Nanobody substitutions against a RelE/ParE family toxin

A leucine just after the target's first residue marks this site: it lies in a strand that pairs with the nanobody backbone to backbone, beside a helical surface of leucines and arginines. The target is a type II toxin-antitoxin system RelE/ParE family toxin from a Flavobacteriales bacterium, possibly one domain of it. Nothing here was measured, and all structures and binding effects are computational predictions.

Target sequence: MLIIKPEALEEIRQAHLWYAVQQPGLGDRSREDLRACLQFVVDNPPGFAERKKPYRAALLERFPYVVWYAIEGHDVVVYRVRHEKQRPIRRFSDR

Starting nanobody (VHH), numbered sequentially rather than by an antibody scheme: QVQLQESGGGLVQAGGSLRLSCAASGSTFSISQMGWYRQAPGKQREFVAISLLGLPSYAGSVKGRFTISRDNAKNTVYLQMNSLEPEDTAVYYCNVLTDTDDYWGQGTQVTVSA

Here is the predicted structure of the unmutated complex.
């Protein structure tokens, strides 16, 4: 099952808003890229390396964002969605 | 503009089921995300589930009990709520994102009695 943490959901919404202001249609295209990335992760949970154990980093193909996720039992849990150029993540969630 | 029609709320006993519906209409706009949020009295609105271009995802609190689905031909999102508990009592809001705008339904009350 795909679980999205509140922090990641807010980051997804903020990225959409930012791209939508830049150009008509760009927000939608960023979400299409995100959806494709998440589908690949759901289909192949270990498919990306653990860049900060136990968290794995999946890069979007066309947009400069990283999906940070972990495998927790039968679930893929998305903790953060961050721009490639943002500062390193200090805390993945308020667990 | 996008117009939202919600249905399916009501009163149900604990352990019961409800199915919420939200139909989006108005134009040929591309709808990127449809989903459900809820707000209990005195609490902040919280995420429940989204369909991100047909990919379902959930808050951890409803894992395995709620199922989101989308009928793209009707621009309708559904929330099947099973094994309902009193703590699921809230106003449930449909949310639709297009590229340009964020739309919210009026909310539908779900009440789960012990």

In the starting model, the binder's CDR2 lay across that strand and the helix carrying the target's Arg31 and Arg35. CDR3 reached the target's Arg13, His16 and the stretch from Gly25 to Asp28, while framework residues met the target's Leu9 and Asp75. Each mutant was made from the running best and compared with it.

1. S57H, in CDR2, made predicted binding much weaker. The binder's Ser57 had rested against the target's strand residues Leu2 and Ile4, and the histidine mutant could not be placed reliably. An imidazole ring may be too bulky so close to the paired backbones.

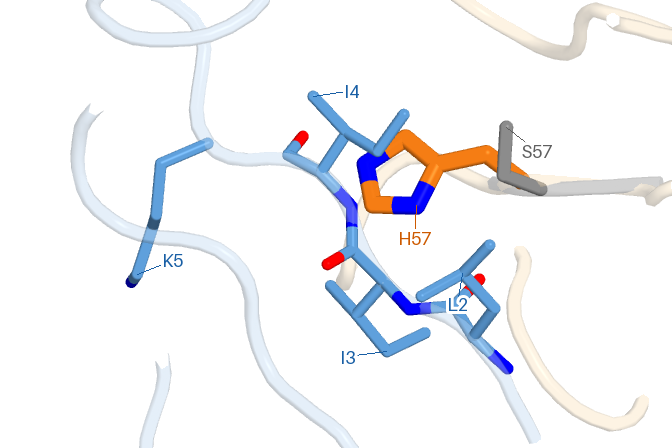
S57H laid onto the earlier pose near the target's Leu2, Ile3 and Ile4, with the old side chain gray, the new one orange and target residues blue. Here and below, any dashes link polar atoms that lie close in one sampled model; the text follows the consensus of the predictions, so the two can differ.

2. With L53Y, also in CDR2, predicted binding was weaker. The binder's Leu53 had lain against the target's Glu32 and Arg35, with a backbone hydrogen bond to Arg35. The mutant's pose was uncertain, but leucine plausibly fits the aliphatic stems of these charged residues better than a rigid ring does.

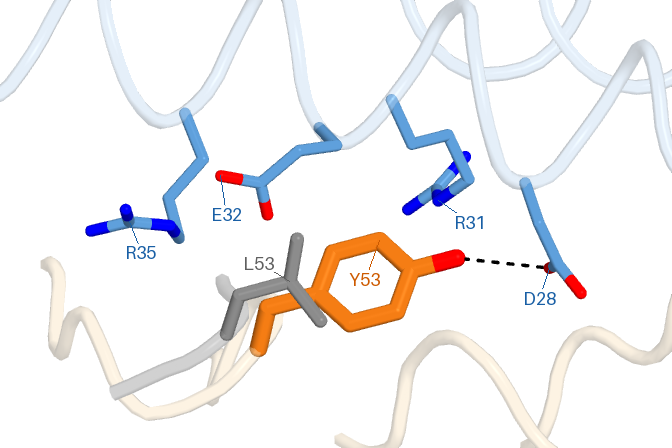
L53Y beside the target's Arg31, Glu32 and Arg35.

3. S57K gave much weaker predicted binding. No dependable arrangement emerged to replace the serine's contacts with the target's Leu2 and Ile4. Lysine probably added unwanted length as well as a charge that those hydrophobic neighbours could not satisfy.

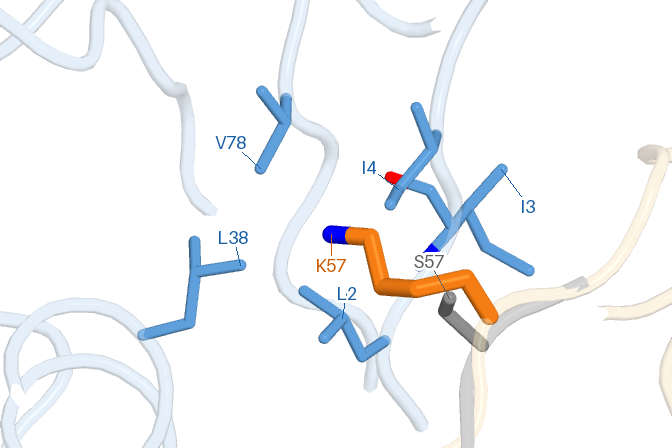
S57K laid onto the earlier pose among the target's Leu2, Ile4 and Leu38.

4. Predicted binding was weaker with S57I. The nanobody adopted a different pose, in which its Ile57 kept the target's Leu2, lost Ile4 and met Leu38, Gln39 and Val42. The shift suggests that even a hydrophobic side chain of this size did not fit the serine's space.

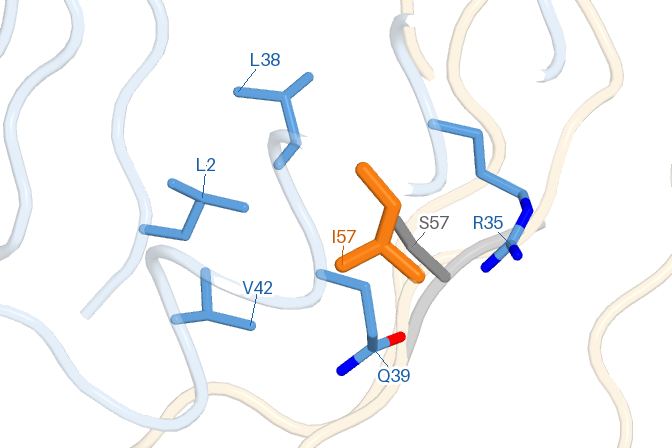
S57I near the target's Leu2, Leu38, Gln39 and Val42, with the old binder laid onto the new pose.

5. L55F, in CDR2, weakened predicted binding. The binder's Leu55 had bridged the target's strand and helix, touching Leu2, Arg35, Leu38 and Gln39. Phenylalanine yielded no trustworthy model, so a poor fit of its flat ring between them is only an inference.

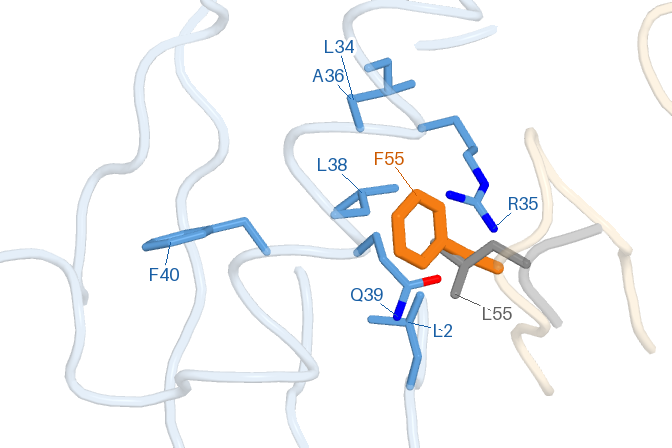
L55F laid onto the earlier pose near the target's Leu2, Arg35, Leu38 and Gln39.

6. Much weaker predicted binding followed L52G in CDR2. The binder's Leu52 had nestled against the target's Arg31, Leu34 and Arg35, and the mutant's placement was unresolved. Glycine presumably left that patch uncovered and may have loosened the loop.

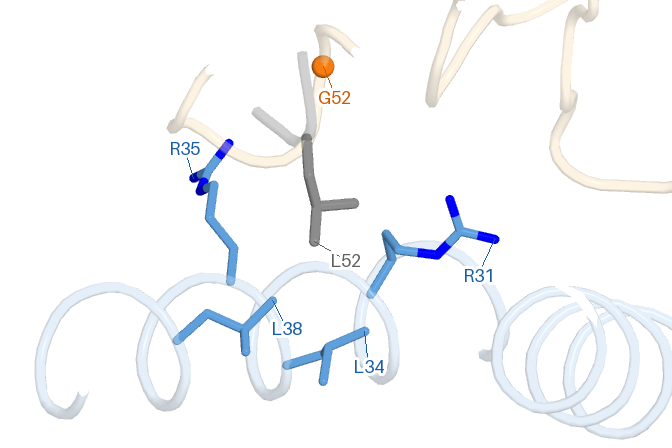
L52G facing the target's Arg31, Leu34 and Arg35.

7. For S57Y, predicted binding was much weaker. Serine had fitted beside the target's Leu2 and Ile4, whereas tyrosine left the complex poorly defined. Aromatic, charged and aliphatic replacements had now all lost ground here, pointing to size as their shared problem.

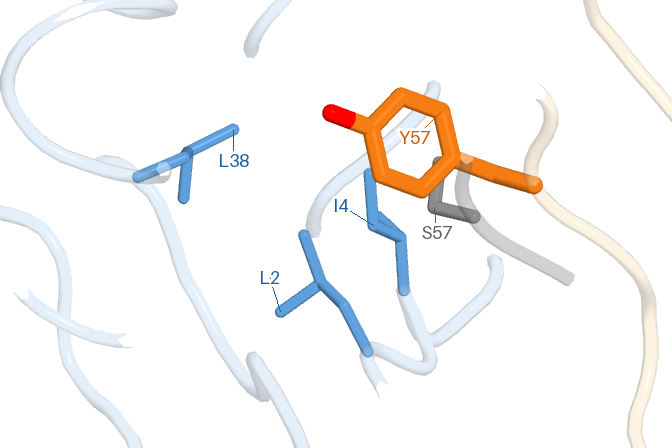
S57Y next to the target's Leu2, Ile4 and Leu38.

8. L55I led to weaker predicted binding. Isoleucine still touched the target's Arg35, Leu38 and Gln39 but no longer reached Leu2. The binder's Leu52 also lost contact with Arg35, and its Leu53 lost the backbone hydrogen bond to that arginine while gaining contact with Arg31. Branching nearer the backbone apparently disturbed the loop's seating despite the unchanged volume.

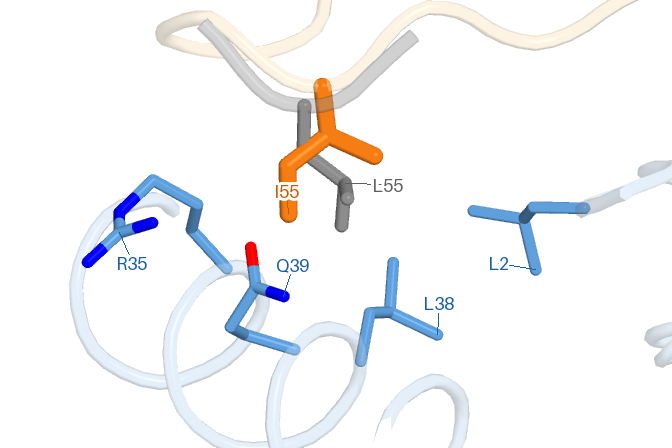
L55I with the target's Leu2, Arg35, Leu38 and Gln39.

9. L55A left predicted binding much weaker. Although the mutant had no reliable pose, a methyl group is unlikely to span from the target's Leu2 to Leu38 as leucine had. Taken with phenylalanine and isoleucine, this suggested that the position needs both leucine's reach and its shape.

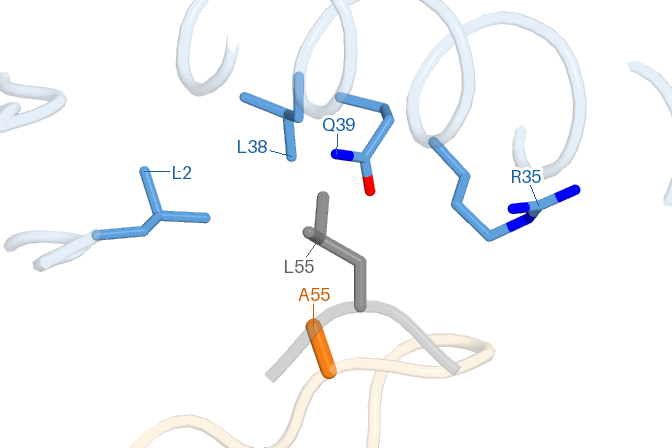
L55A near the target's Leu2, Arg35, Leu38 and Gln39.

10. Predicted binding was essentially unchanged by Y58F, at the end of CDR2. Like tyrosine, phenylalanine lay against the target's Met1 and made backbone hydrogen bonds with Leu2 and Ile4; the binder's Leu53 additionally touched the target's Arg31. The hydroxyl seemed dispensable, as expected for pairing through the main chain. The running best kept Tyr58.

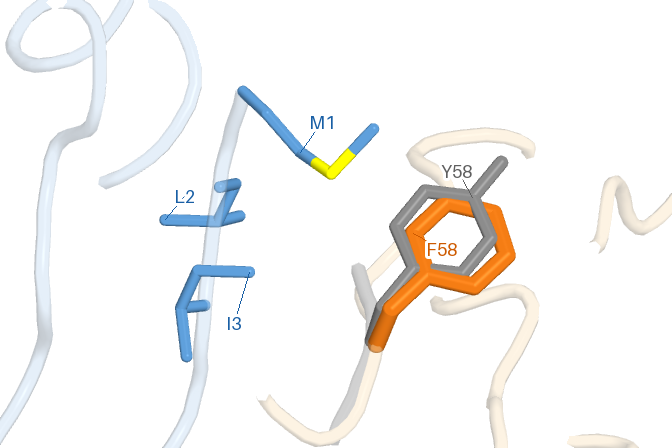
Y58F alongside the target's Met1, Leu2 and Ile3.

11. L52R made predicted binding much weaker. The leucine had contacted the target's Arg31, Leu34 and Arg35, and no convincing pose was found for its replacement. Arginine would bring a positive charge among like charges, but the loss with glycine suggests that giving up leucine's hydrophobic fit also mattered.

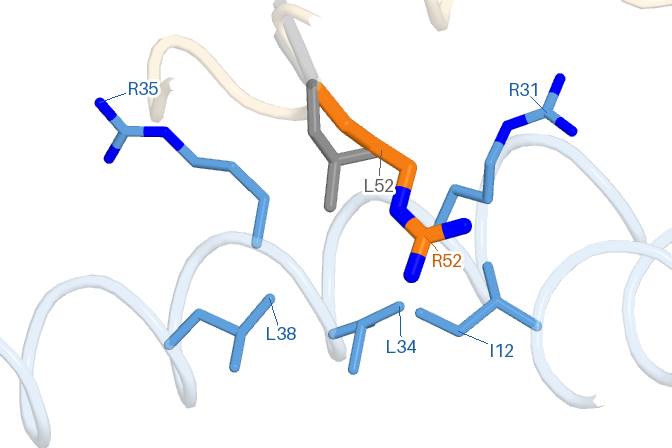
L52R laid onto the earlier pose near the target's Arg31, Leu34 and Arg35.

12. With Q33M, in CDR1, predicted binding was stronger. The binder's Gln33 had only grazed the target's Arg13 and Arg31, whereas methionine settled against the target's Leu9. Its flexible, nonpolar chain probably extended the hydrophobic cover that the binder's Tyr37 and Phe47 already gave that leucine. This mutant became the running best.

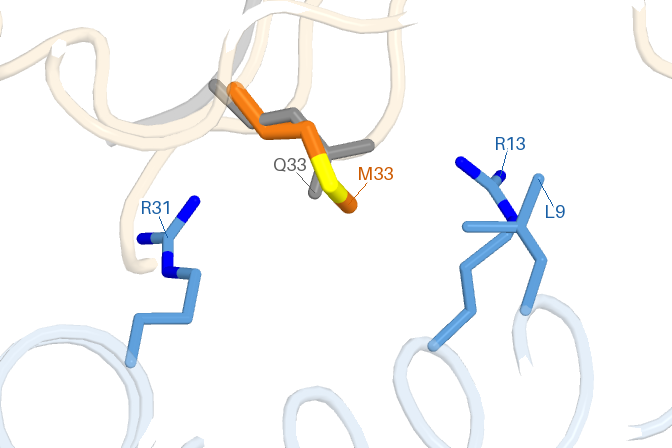
Q33M among the target's Leu9, Arg13 and Arg31.

13. S57A, added to Q33M, gave much stronger predicted binding. Alanine touched the target's Leu2 and Ile4 just as serine had, so the contacts alone do not explain the gain. It likely avoided burying a hydroxyl against hydrophobic residues while staying small enough for a space that had disfavored every larger side chain tried. The running best now carried both substitutions.

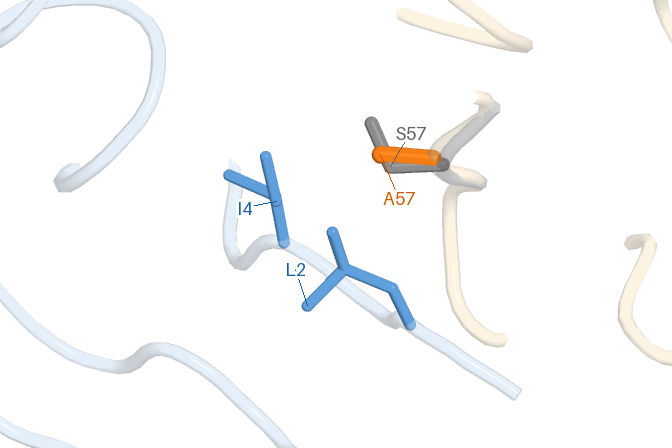
S57A against the target's Leu2 and Ile4.

14. Predicted binding became much weaker with D99Y in CDR3. The binder's Asp99 had touched the target's Gly25 and Asp28, hydrogen bonding to their backbones and, through its own backbone, to His16. Tyrosine kept only contact with Asp28. The binder's Ser30 also lost its hydrogen bond to Asp28, and its Met33 lost contact with Leu9. The aspartate's bonds apparently outweighed the cost of sitting near a like charge on Asp28.

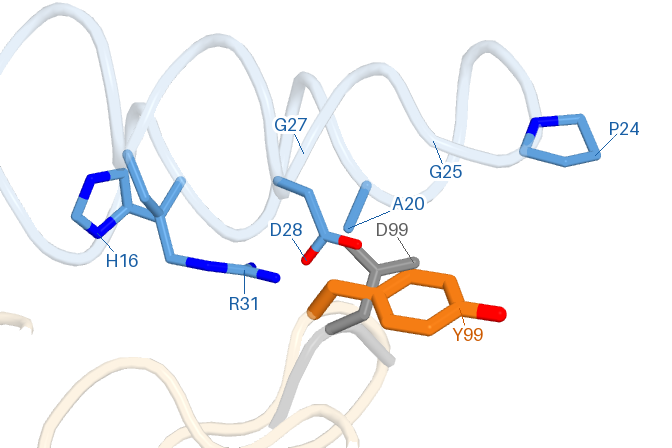
D99Y near the target's His16, Gly25, Gly27 and Asp28.

15. D99L produced weaker predicted binding. Leucine likewise retained contact with the target's Asp28 but none of the aspartate's hydrogen bonds. The bond from the binder's Ser30 to Asp28 disappeared, and both its Met33 and Tyr37 parted from the target's Leu9. A compact hydrogen-bond acceptor at position 99 may therefore help seat distant parts of the interface.

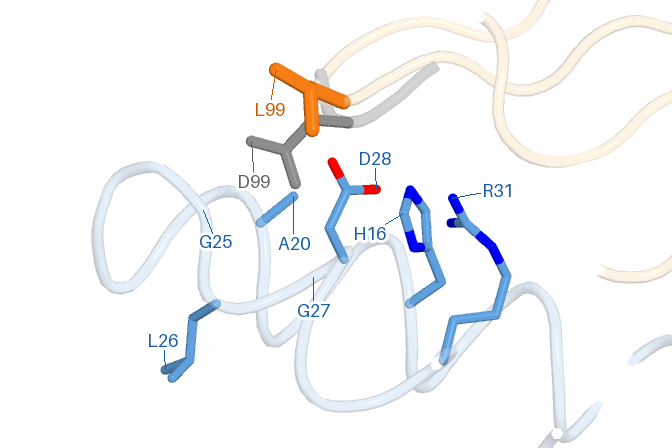
D99L near the target's His16, Gly25, Gly27 and Asp28.

16. T98S, in CDR3, left predicted binding about the same. The binder's Thr98 had made a backbone hydrogen bond to the target's His16, which serine only brushed. The binder's Thr100 gained contacts with the target's Ala20 and Val21, while its Asp99 drew away from Asp28, losing a hydrogen bond and contact along with the nearby like charge. These changes may have offset one another, and the running best kept Thr98.

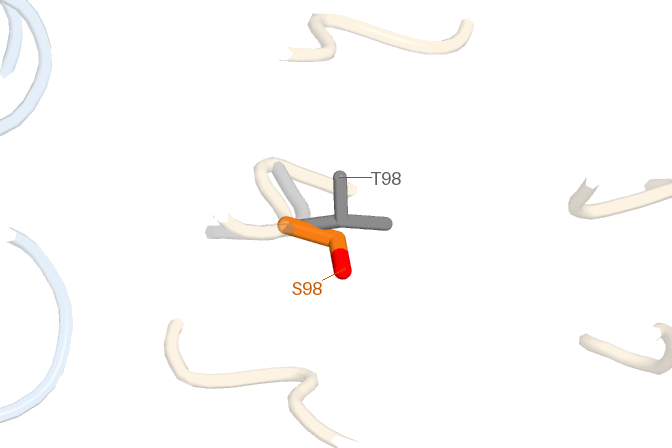
T98S, with no target residue close enough to be drawn.

The best design overall carried Q33M and S57A. It had a confidently modelled interface and much stronger predicted binding than the starting nanobody.

Final sequence: QVQLQESGGGLVQAGGSLRLSCAASGSTFSISMMGWYRQAPGKQREFVAISLLGLPAYAGSVKGRFTISRDNAKNTVYLQMNSLEPEDTAVYYCNVLTDTDDYWGQGTQVTVSA

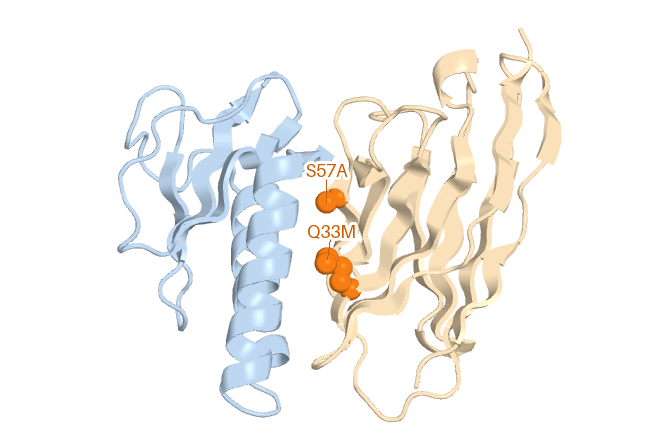
The whole final complex, with the target pale blue, the binder pale orange and the side chains that differ from the start as orange spheres.

The predictions favor a binder whose CDR2 fits closely against the target's strand and adjoining helix. Binder position 57 did best with a small, nonpolar alanine facing the target's Leu2 and Ile4. Leucine was preferred at binder positions 52, 53 and 55, covering the helix from Arg31 to Gln39 and reaching across to Leu2. Position 58 supplied backbone pairing and accepted either aromatic residue tried.

Beyond CDR2, the predictions favor methionine at binder position 33, against the target's Leu9 and, in the final model, Arg13. They also favor aspartate at position 99 for the backbone of Gly25 and Asp28, while position 98 tolerated threonine or serine. Salt bridges from the binder's Lys63 to Asp75 and from its Asp102 to Arg13 persisted but were never tested. The changes to avoid, by these predictions, are added bulk at 57, glycine or positive charge at 52, tyrosine at 53, a smaller, aromatic or differently branched residue at 55, and a large hydrophobic replacement at 99.